# A minibinder against an Enterobacterales dioxygenase

The starting design is a helical minibinder of 89 residues that sits against 1,2-dihydroxy-3-keto-5-methylthiopentene dioxygenase from Enterobacterales, mainly through its first two helices.

Starting design: GFEEALEFLEDFFKEGLSAFLIVKEYGTPKSLKMEYNGLMRMKREFISMIEKKIRETDDPERIKELELLIKLVEDSAAEIKRIYEEYLQ

Target: MAYLLKMSVENSSRIYLRTTDDEIIAEELRPYHVLFFHEEDILVADKASSPCCTLAERIKQRIPELNTYFVESSAVQVNANDPTALSLAAQSRAQYYQEHTHDENEAWFFQHGQAAFYLRLREYVYAIICTAGDFICVPGKTRHWFDAGAIPAFSGLRFYLTMNAPVISGDDIALRYPQIEHLYSLITLETVL

Folding the sequences together gives this model.
């Protein structure tokens, strides 16, 4: 189940919206040309469909614009009992948890697990936790960062137009926003208090 | 209520300290700074949320419970801060 948190770009403690409603998430992001939807049915091959229809092909049928995109399958499962693996994950995490841009659109469809996209859009920072069945396409030139947590565990398909390296903005804004585990922790405490 | 919030906060800081120490031993200064900043932010956010709850509540016993939660958060964060400051020396 996806989760969206809308925060001030100047103050991460100022929260304008919290929601798990897929339609509200999609509507909130639409003005910025960020495409979001949830479609669990895409995860399951239709028995009446062609047996050759891959997950990527089913997604491209839903979103024909992706037909010109390259597709990369990605899966990460870090062993929580291995301190060396956790440390390497922390190094990778610090690299991705930096504000950057891509020249072109980048999309993800999640099959398992979760990760968070943080989008700086005008005067807001949106944190969007994507889970199985969630699709997100971030337009090129969008300032953003990414978090898969201290123990990354997710899989999905990445759709992209170019292999150009992301451009790091040099702004340390990401350090002022809650990491993925901490987004859940605020909800949990609010609920149990 | 109090018992659920206490357990949650204890677990949060136990897990946070564990992750912080792994990164301190095996990680980089940048990774450790990220972990530290994240935990100090959560200290501030938890305290702000609990303080809001105190302002919304009339019950003296409930207020005492909420103040105990604030103390737990402050003490846990102070331990992490002490460790990080030693690391920077």
């Amino acid at each position: 189940m996806a989760y969206l948190l809308k925060m001030s770009v100047e103050n991460s403690s100022r929260i304008y919206l919290r929601t798990t409603d897929d339609e509200i998430i999609a509507e909130e992001l639409r003005p910025y040309h960020v495409l979001f939807f949830h479609e669990e049915d895409i995860l399951v091959a239709d028995k009446a469909s062609s047996p050759c229809c891959t997950l990527a092909e089913r997604i491209k049928q839903r979103i024909p614009e992706l037909n010109t995109y390259f597709v990369e399958s990605s899966a990460v499962q870090v062993n929580a009992n291995d301190p060396t693996a956790l440390s390497l994950a922390a190094q990778s995490r610090a690299q991705y948890y930096q504000e950057h841009t891509h020249d072109e659109n980048e999309a993800w469809f999640f099959q398992h697990g979760q990760a968070a996209f943080y989008l700086r859009l005008r005067e807001y920072v949106y944190a969007i936790i994507c889970t199985a069945g969630d699709f997100i396409c971030v337009p090129g030139k969008t300032r953003h960062w990414f978090d898969a947590g201290a123990i990354p565990a997710f899989s999905g398909l990445r759709f992209y137009l170019t292999m150009n390296a992301p451009v790091i903005s040099g702004d340390d804004i990401a350090l002022r926003y809650p990491q993925i585990e901490h987004l859940y922790s605020l909800i949990t405490l609010e609920t149990v208090l | 209520g109090f018992e659920e919030a206490l357990e949650f906060l204890e677990d949060f800081f136990k897990e946070g300290l564990s992750a912080f120490l792994i990164v301190k031993e095996y990680g980089t200064p940048k990774s450790l700074k990220m972990e530290y900043n994240g935990l100090m932010r959560m200290k501030r956010e938890f305290i702000s949320m609990i303080e809001k709850k105190i302002r919304e509540t009339d019950d003296p016993e409930r207020i005492k419970e909420l103040e105990l939660l604030i103390k737990l958060v402050e003490d846990s964060a102070a331990e992490i801060k002490r460790i990080y400051e030693e690391y920077l020396q």

Binder residues F8, L9 and F12 on helix 1, with M42, F46, M49 and I50 on helix 2, cover a largely helical stretch of the target from H182 to L193. Binder I22, Y26 and M34 meet a second patch, between target P83 and Y97, where binder E35 forms a salt bridge with target R93.

All structures and binding outcomes here are computed rather than measured. Each step changes the binder and is compared with the baseline, the best design up to that point.

## Step 1: position 49

M to Q at position 49 vs. the baseline: predicted to be equivalent. On helix 2, M49 lies against target L186, L189, E190 and L193. Glutamine still rests on L189 and E190 and hydrogen-bonds to the backbone of L186 and E190, which may offset the lost nonpolar contact. The change is not kept.

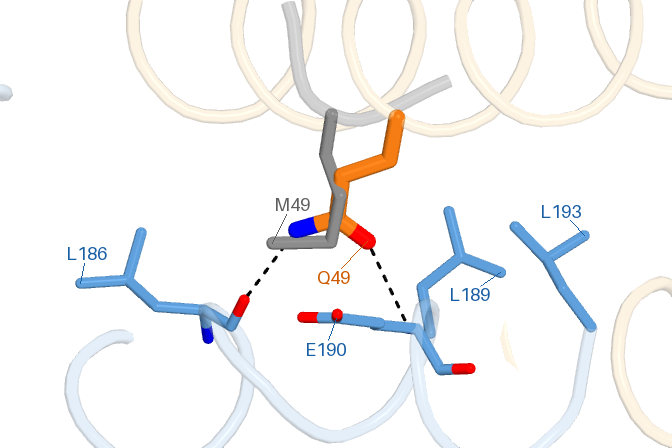
M to Q at position 49, with the old side chain gray, the new one orange and target L186, L189, E190 and L193 blue. Throughout, dashed lines are the polar contacts of just the one model drawn; some don't hold up in repeat predictions, and the text doesn't count them.

## Step 2: position 46

Of the baseline and the variant with F to L at position 46, the better predicted binder is the baseline. The helix 2 ring spans target S185, L186 and L189, whereas leucine reaches only L189. Being hydrophobic is apparently not enough here without the ring's breadth. F46 stays.

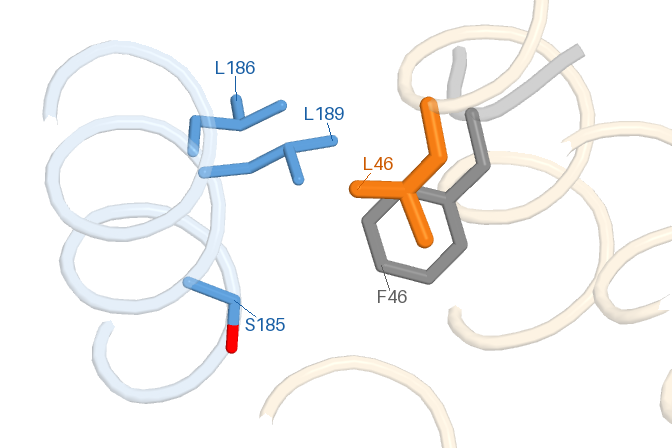
F to L at position 46, beside target S185, L186 and L189.

## Step 3: position 5

Note on A to L at position 5: predicted binding stays put. Alanine on helix 1 only grazes the target, while leucine settles against target V192 and L193. Losses elsewhere may cancel that gain, including the backbone hydrogen bond from binder G1 to target V192. A5 stays.

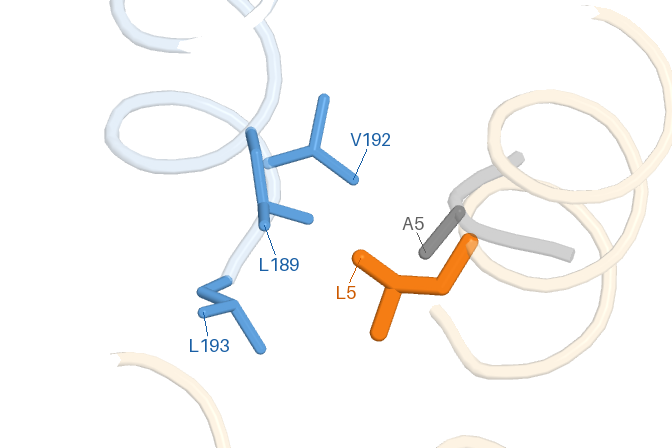
A to L at position 5, near target L189, V192 and L193.

## Step 4: positions 8, 53 and 69

F to Q at position 8, K to L at 53 and L to M at 69 vs. the baseline: predicted to be much weaker. The variant cannot be placed reliably, so its contacts are unknown. Removing the ring that covers target S185, T188 and L189 is a plausible cause, but is not isolated. None of the changes is kept.

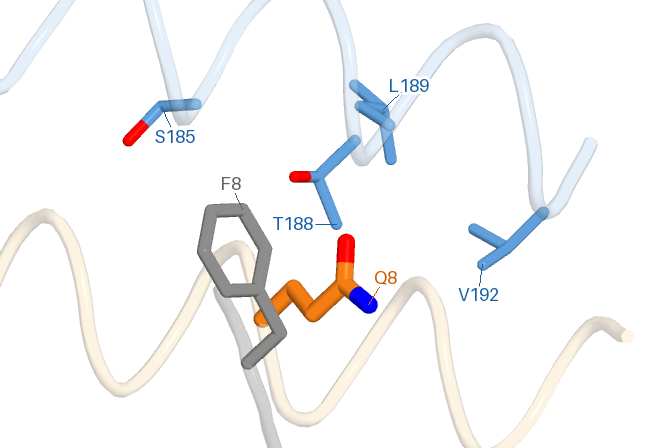
F to Q at position 8, with target S185, T188, L189 and V192.

## Step 5: positions 8, 45 and 62

Between the baseline and the variant with F to D at position 8, E to R at 45 and R to L at 62, prediction strongly favors the baseline. Binder R45 adds a hydrogen bond to target S12, but D8 scarcely reaches the target and L62 makes no lasting contact. A short, charged side chain probably suits the nonpolar site of F8 poorly. The baseline stands.

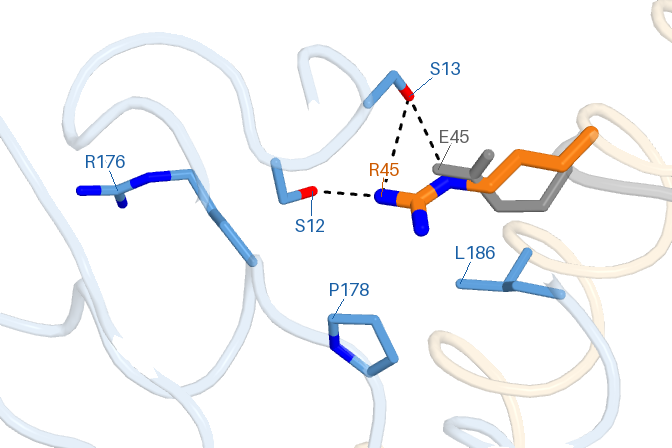
E to R at position 45, with target S12, S13, R176, P178 and L186.

## Step 6: positions 35, 38 and 42

Note on E to Y at position 35, G to T at 38 and M to T at 42: predicted binding goes down. Along helix 2, T38 gains packing against target P178 and H182, and T42 hydrogen-bonds to H182. These gains seem not to repay losing the salt bridge to target R93 and methionine's contact with target L186. All three are dropped.

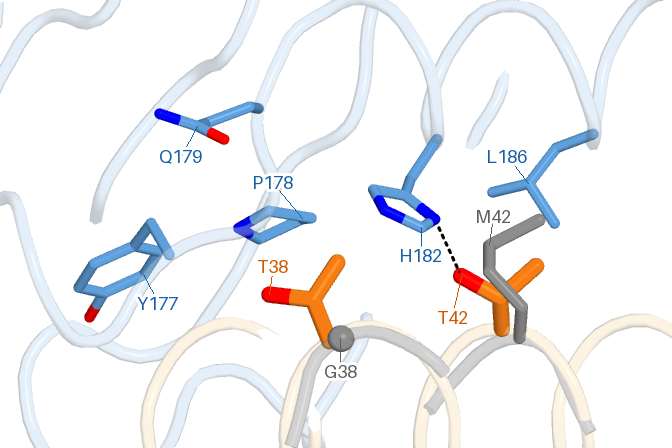
M to T at position 42 and G to T at 38 near target P178, H182 and L186, with the old binder laid onto the new pose.

## Step 7: position 53

K to R at position 53 vs. the baseline: equivalent in the prediction. Both long, positive side chains reach from helix 2 to target L193. Arginine adds a hydrogen bond to the backbone of target E190, without evident benefit. K53 stays.

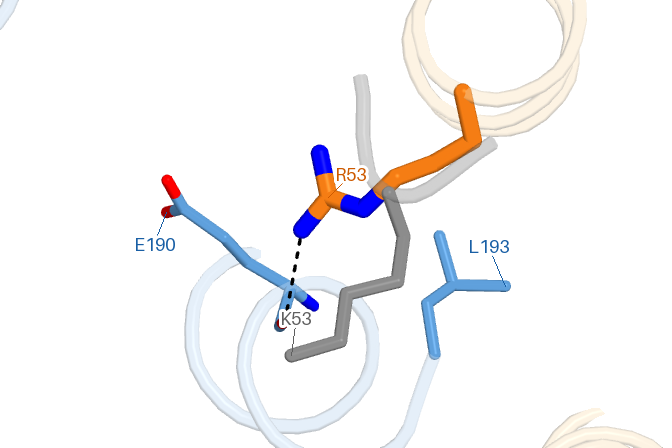
K to R at position 53, beside target E190 and L193.

## Step 8: positions 5, 8 and 23

Of the baseline and the variant with A to M at position 5, F to L at 8 and V to L at 23, the baseline is expected to bind far better. Binder M5 gains target V192 and L193, L8 misses target S185, and position 23 remains marginal. Binder G1, E4 and L9 also lose contacts, suggesting that helix 1 sits less well. Nothing is kept.

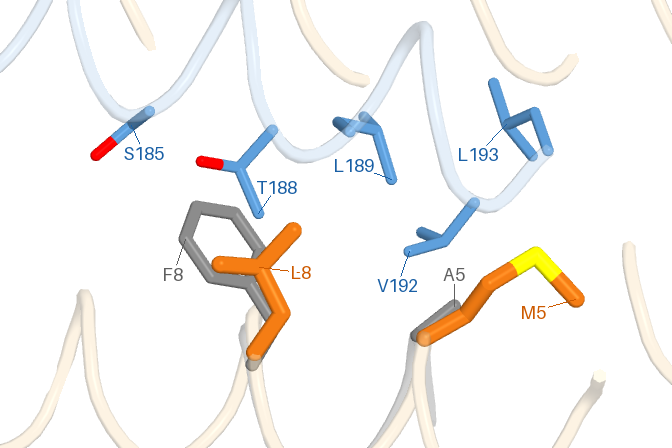
F to L at position 8 and A to M at 5, with target S185, T188, L189, V192 and L193.

## Step 9: position 62

Note on R to V at position 62: modelled binding holds level. This helix 3 arginine only brushes target L193, and valine has no consistent contact, so there appears to be little to lose. R62 stays.

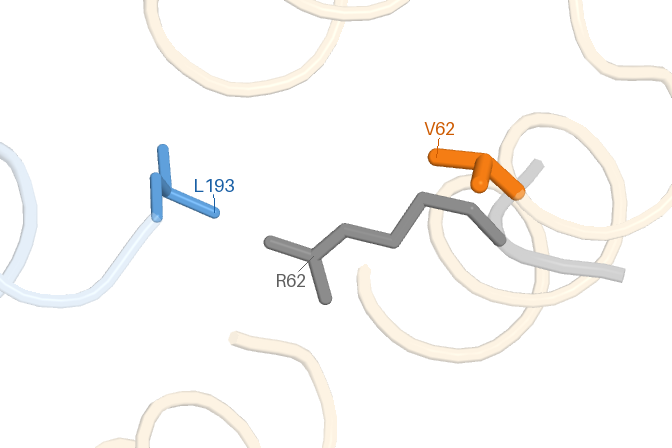
R to V at position 62, with target L193.

## Step 10: positions 5, 22 and 38

A to F at position 5, I to V at 22 and G to H at 38 vs. the baseline: computed to be far weaker. No dependable pose emerges to explain this. Rings replacing two tiny residues could crowd the interface, and valine might reach target L86 less well. The baseline stands.

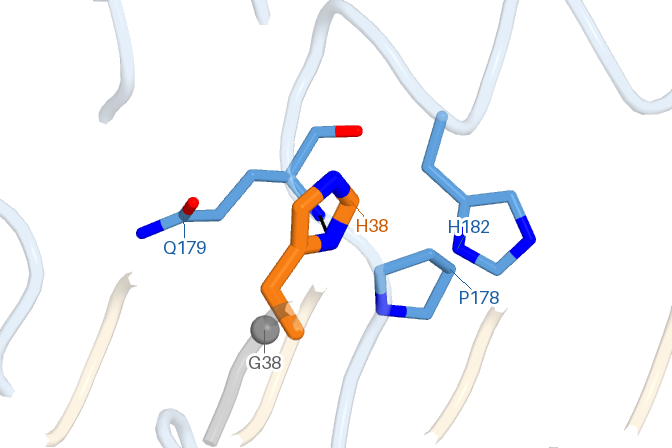
G to H at position 38, with target P178, Q179 and H182.

## Step 11: positions 41, 42 and 50

Between the baseline and the variant with R to Y at position 41, M to A at 42 and I to H at 50, the baseline is by far the better predicted binder. Tyrosine loses arginine's hydrogen bond to the backbone of target R176, and alanine falls short of target L186. Histidine puts a polar ring against target L189 and L193. Each could contribute, and none is kept.

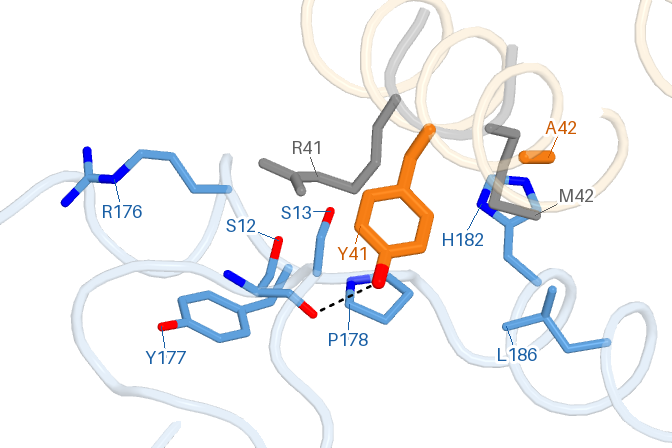
R to Y at position 41 and M to A at 42, with target S12, R176, P178, H182 and L186.

## Step 12: positions 1, 5 and 42

Note on G to F at position 1, A to F at 5 and M to Q at 42: predicted binding drops sharply. The variant's placement is too uncertain to read contacts from. Two new rings may crowd target V192, while glutamine makes a packing position more polar. All are discarded.

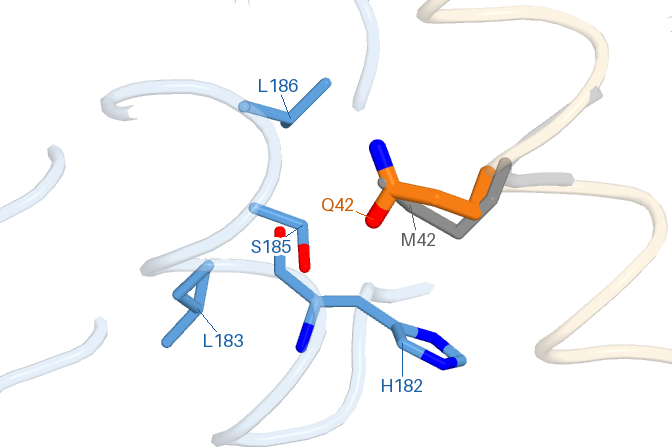
M to Q at position 42 near target H182, L183, S185 and L186, with the variant laid onto the earlier design's pose.

## Step 13: positions 12, 41 and 49

F to D at position 12, R to K at 41 and M to V at 49 vs. the baseline: predicted to be weaker. Aspartate trades ring packing for a hydrogen bond to target H182. Lysine loses target Y177 and P178, and valine loses target L193. Thinner packing across these sites is a likely reason. The baseline stands.

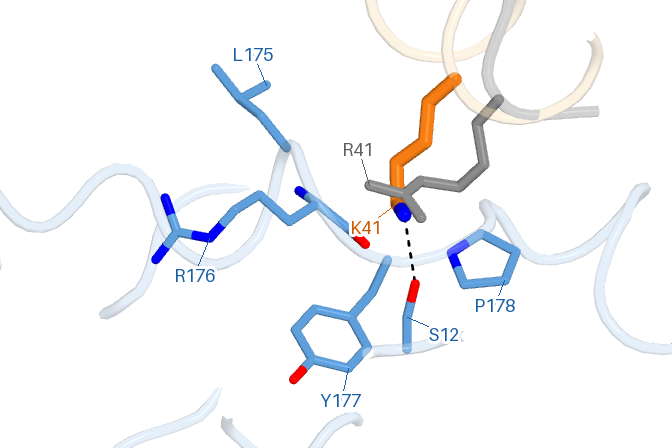
R to K at position 41, with target S12 and L175 through P178.

## Step 14: positions 4, 30 and 49

Of the baseline and the variant with E to A at position 4, K to Q at 30 and M to L at 49, the better predicted binder is the variant. Binder A4 still touches target V192, Q30 lets go of target Q98, and L49 rests on target L189, E190 and L193. Elsewhere, binder I50 gains target L189, and binder E35 hydrogen-bonds to target Q179. Leucine may fit this leucine-rich surface well, but no single change can be credited. All three enter the baseline.

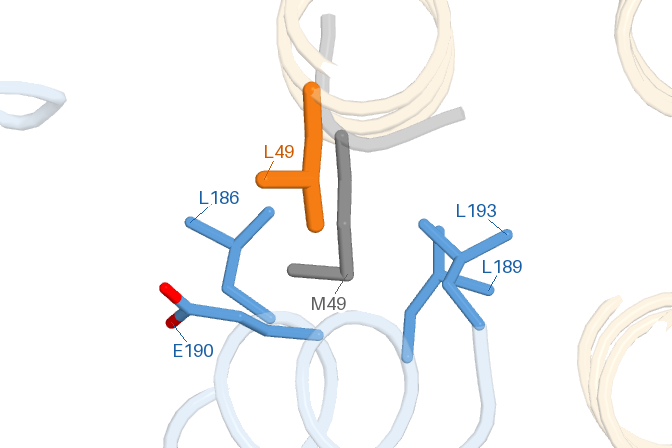
M to L at position 49, beside target L186, L189, E190 and L193.

## Step 15: position 19

Note on A to L at position 19: predicted binding goes up. Alanine on helix 1 makes no stable contact, whereas leucine reaches target A150, I151 and E181. The longer nonpolar side chain probably fills unused space and extends the buried surface. L19 joins the baseline.

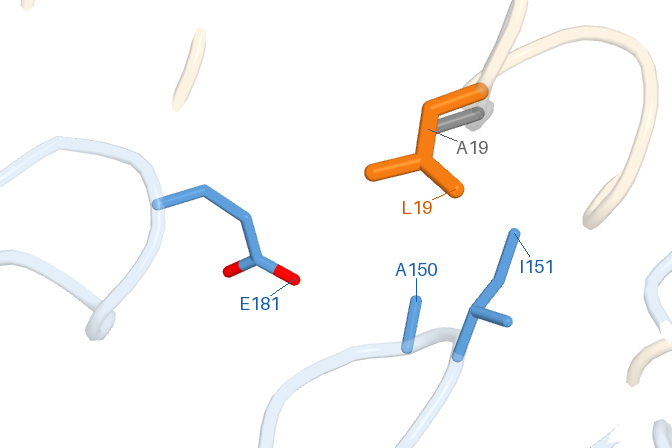
A to L at position 19, with target A150, I151 and E181.

## Step 16: positions 19, 22 and 46

L to K at position 19, I to Q at 22 and F to W at 46 vs. the baseline: expected to be much weaker. Lysine largely gives up the patch around target I151, glutamine sets a polar group by target L86, and tryptophan loses target L186. Poorer hydrophobic matching at any of them could be responsible. None is kept.

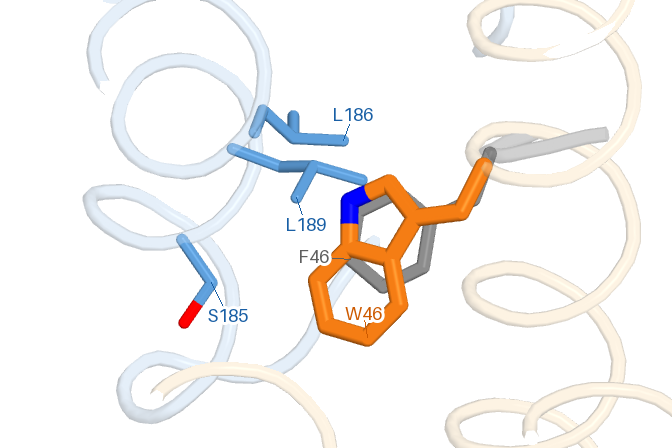
F to W at position 46, beside target S185, L186 and L189.

## Step 17: position 12

Of the baseline and the variant with F to Y at position 12, the baseline is predicted to bind far better. Tyrosine on helix 1 keeps the packing against target H182 and S185 and adds a hydrogen bond to H182. Other contacts shift both ways and do not explain so large a loss. The hydroxyl may be costly to bury. F12 stays.

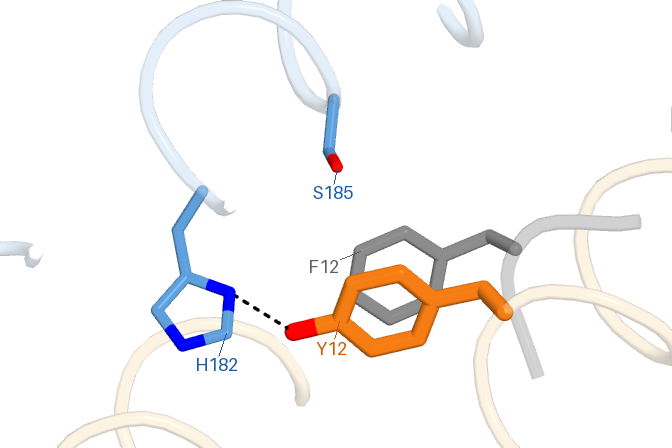
F to Y at position 12, beside target H182 and S185.

## The resulting design

The best design carries E to A at position 4, A to L at 19, K to Q at 30 and M to L at 49. It is predicted to bind far better than the start, with a confidently modelled interface.

Final design: GFEAALEFLEDFFKEGLSLFLIVKEYGTPQSLKMEYNGLMRMKREFISLIEKKIRETDDPERIKELELLIKLVEDSAAEIKRIYEEYLQ

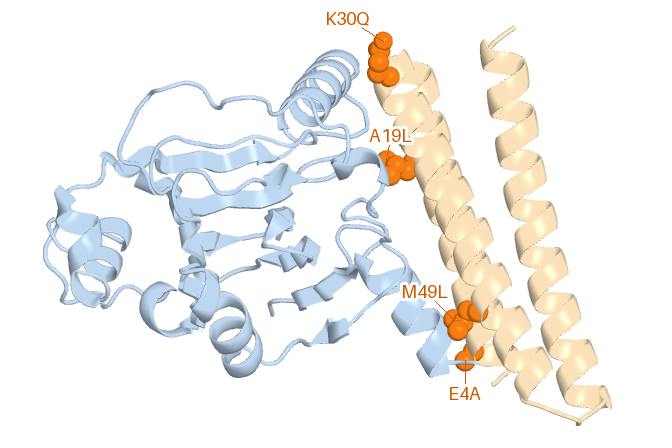
The final complex, with the target pale blue, the binder pale orange and side chains that differ from the start as orange spheres.

## What this target wants

The predictions favor broad nonpolar coverage of target H182 to L193, with phenylalanine at binder positions 8, 12 and 46, flanked by L9, M42, L49 and I50. Single changes support F12 and F46, while the case for F8 rests on combined changes. Leucine at binder position 19, reaching target A150 and I151, is the one gain traced to a single change. Binder I22, Y26 and M34 cover the second patch, and E35, R41 and E45 supply polar links to target R93, the L175 backbone and S13, respectively.

There is some latitude at the binder's edges, where L5, Q49, R53 and V62 each leave predicted binding about level. The predictions argue against tyrosine at 12 and leucine at 46. Less directly, they disfavor polar residues at 8 or 19, a ring at 5, and small or polar residues at 42. An added hydrogen bond alone is no reason to expect tighter binding to this surface.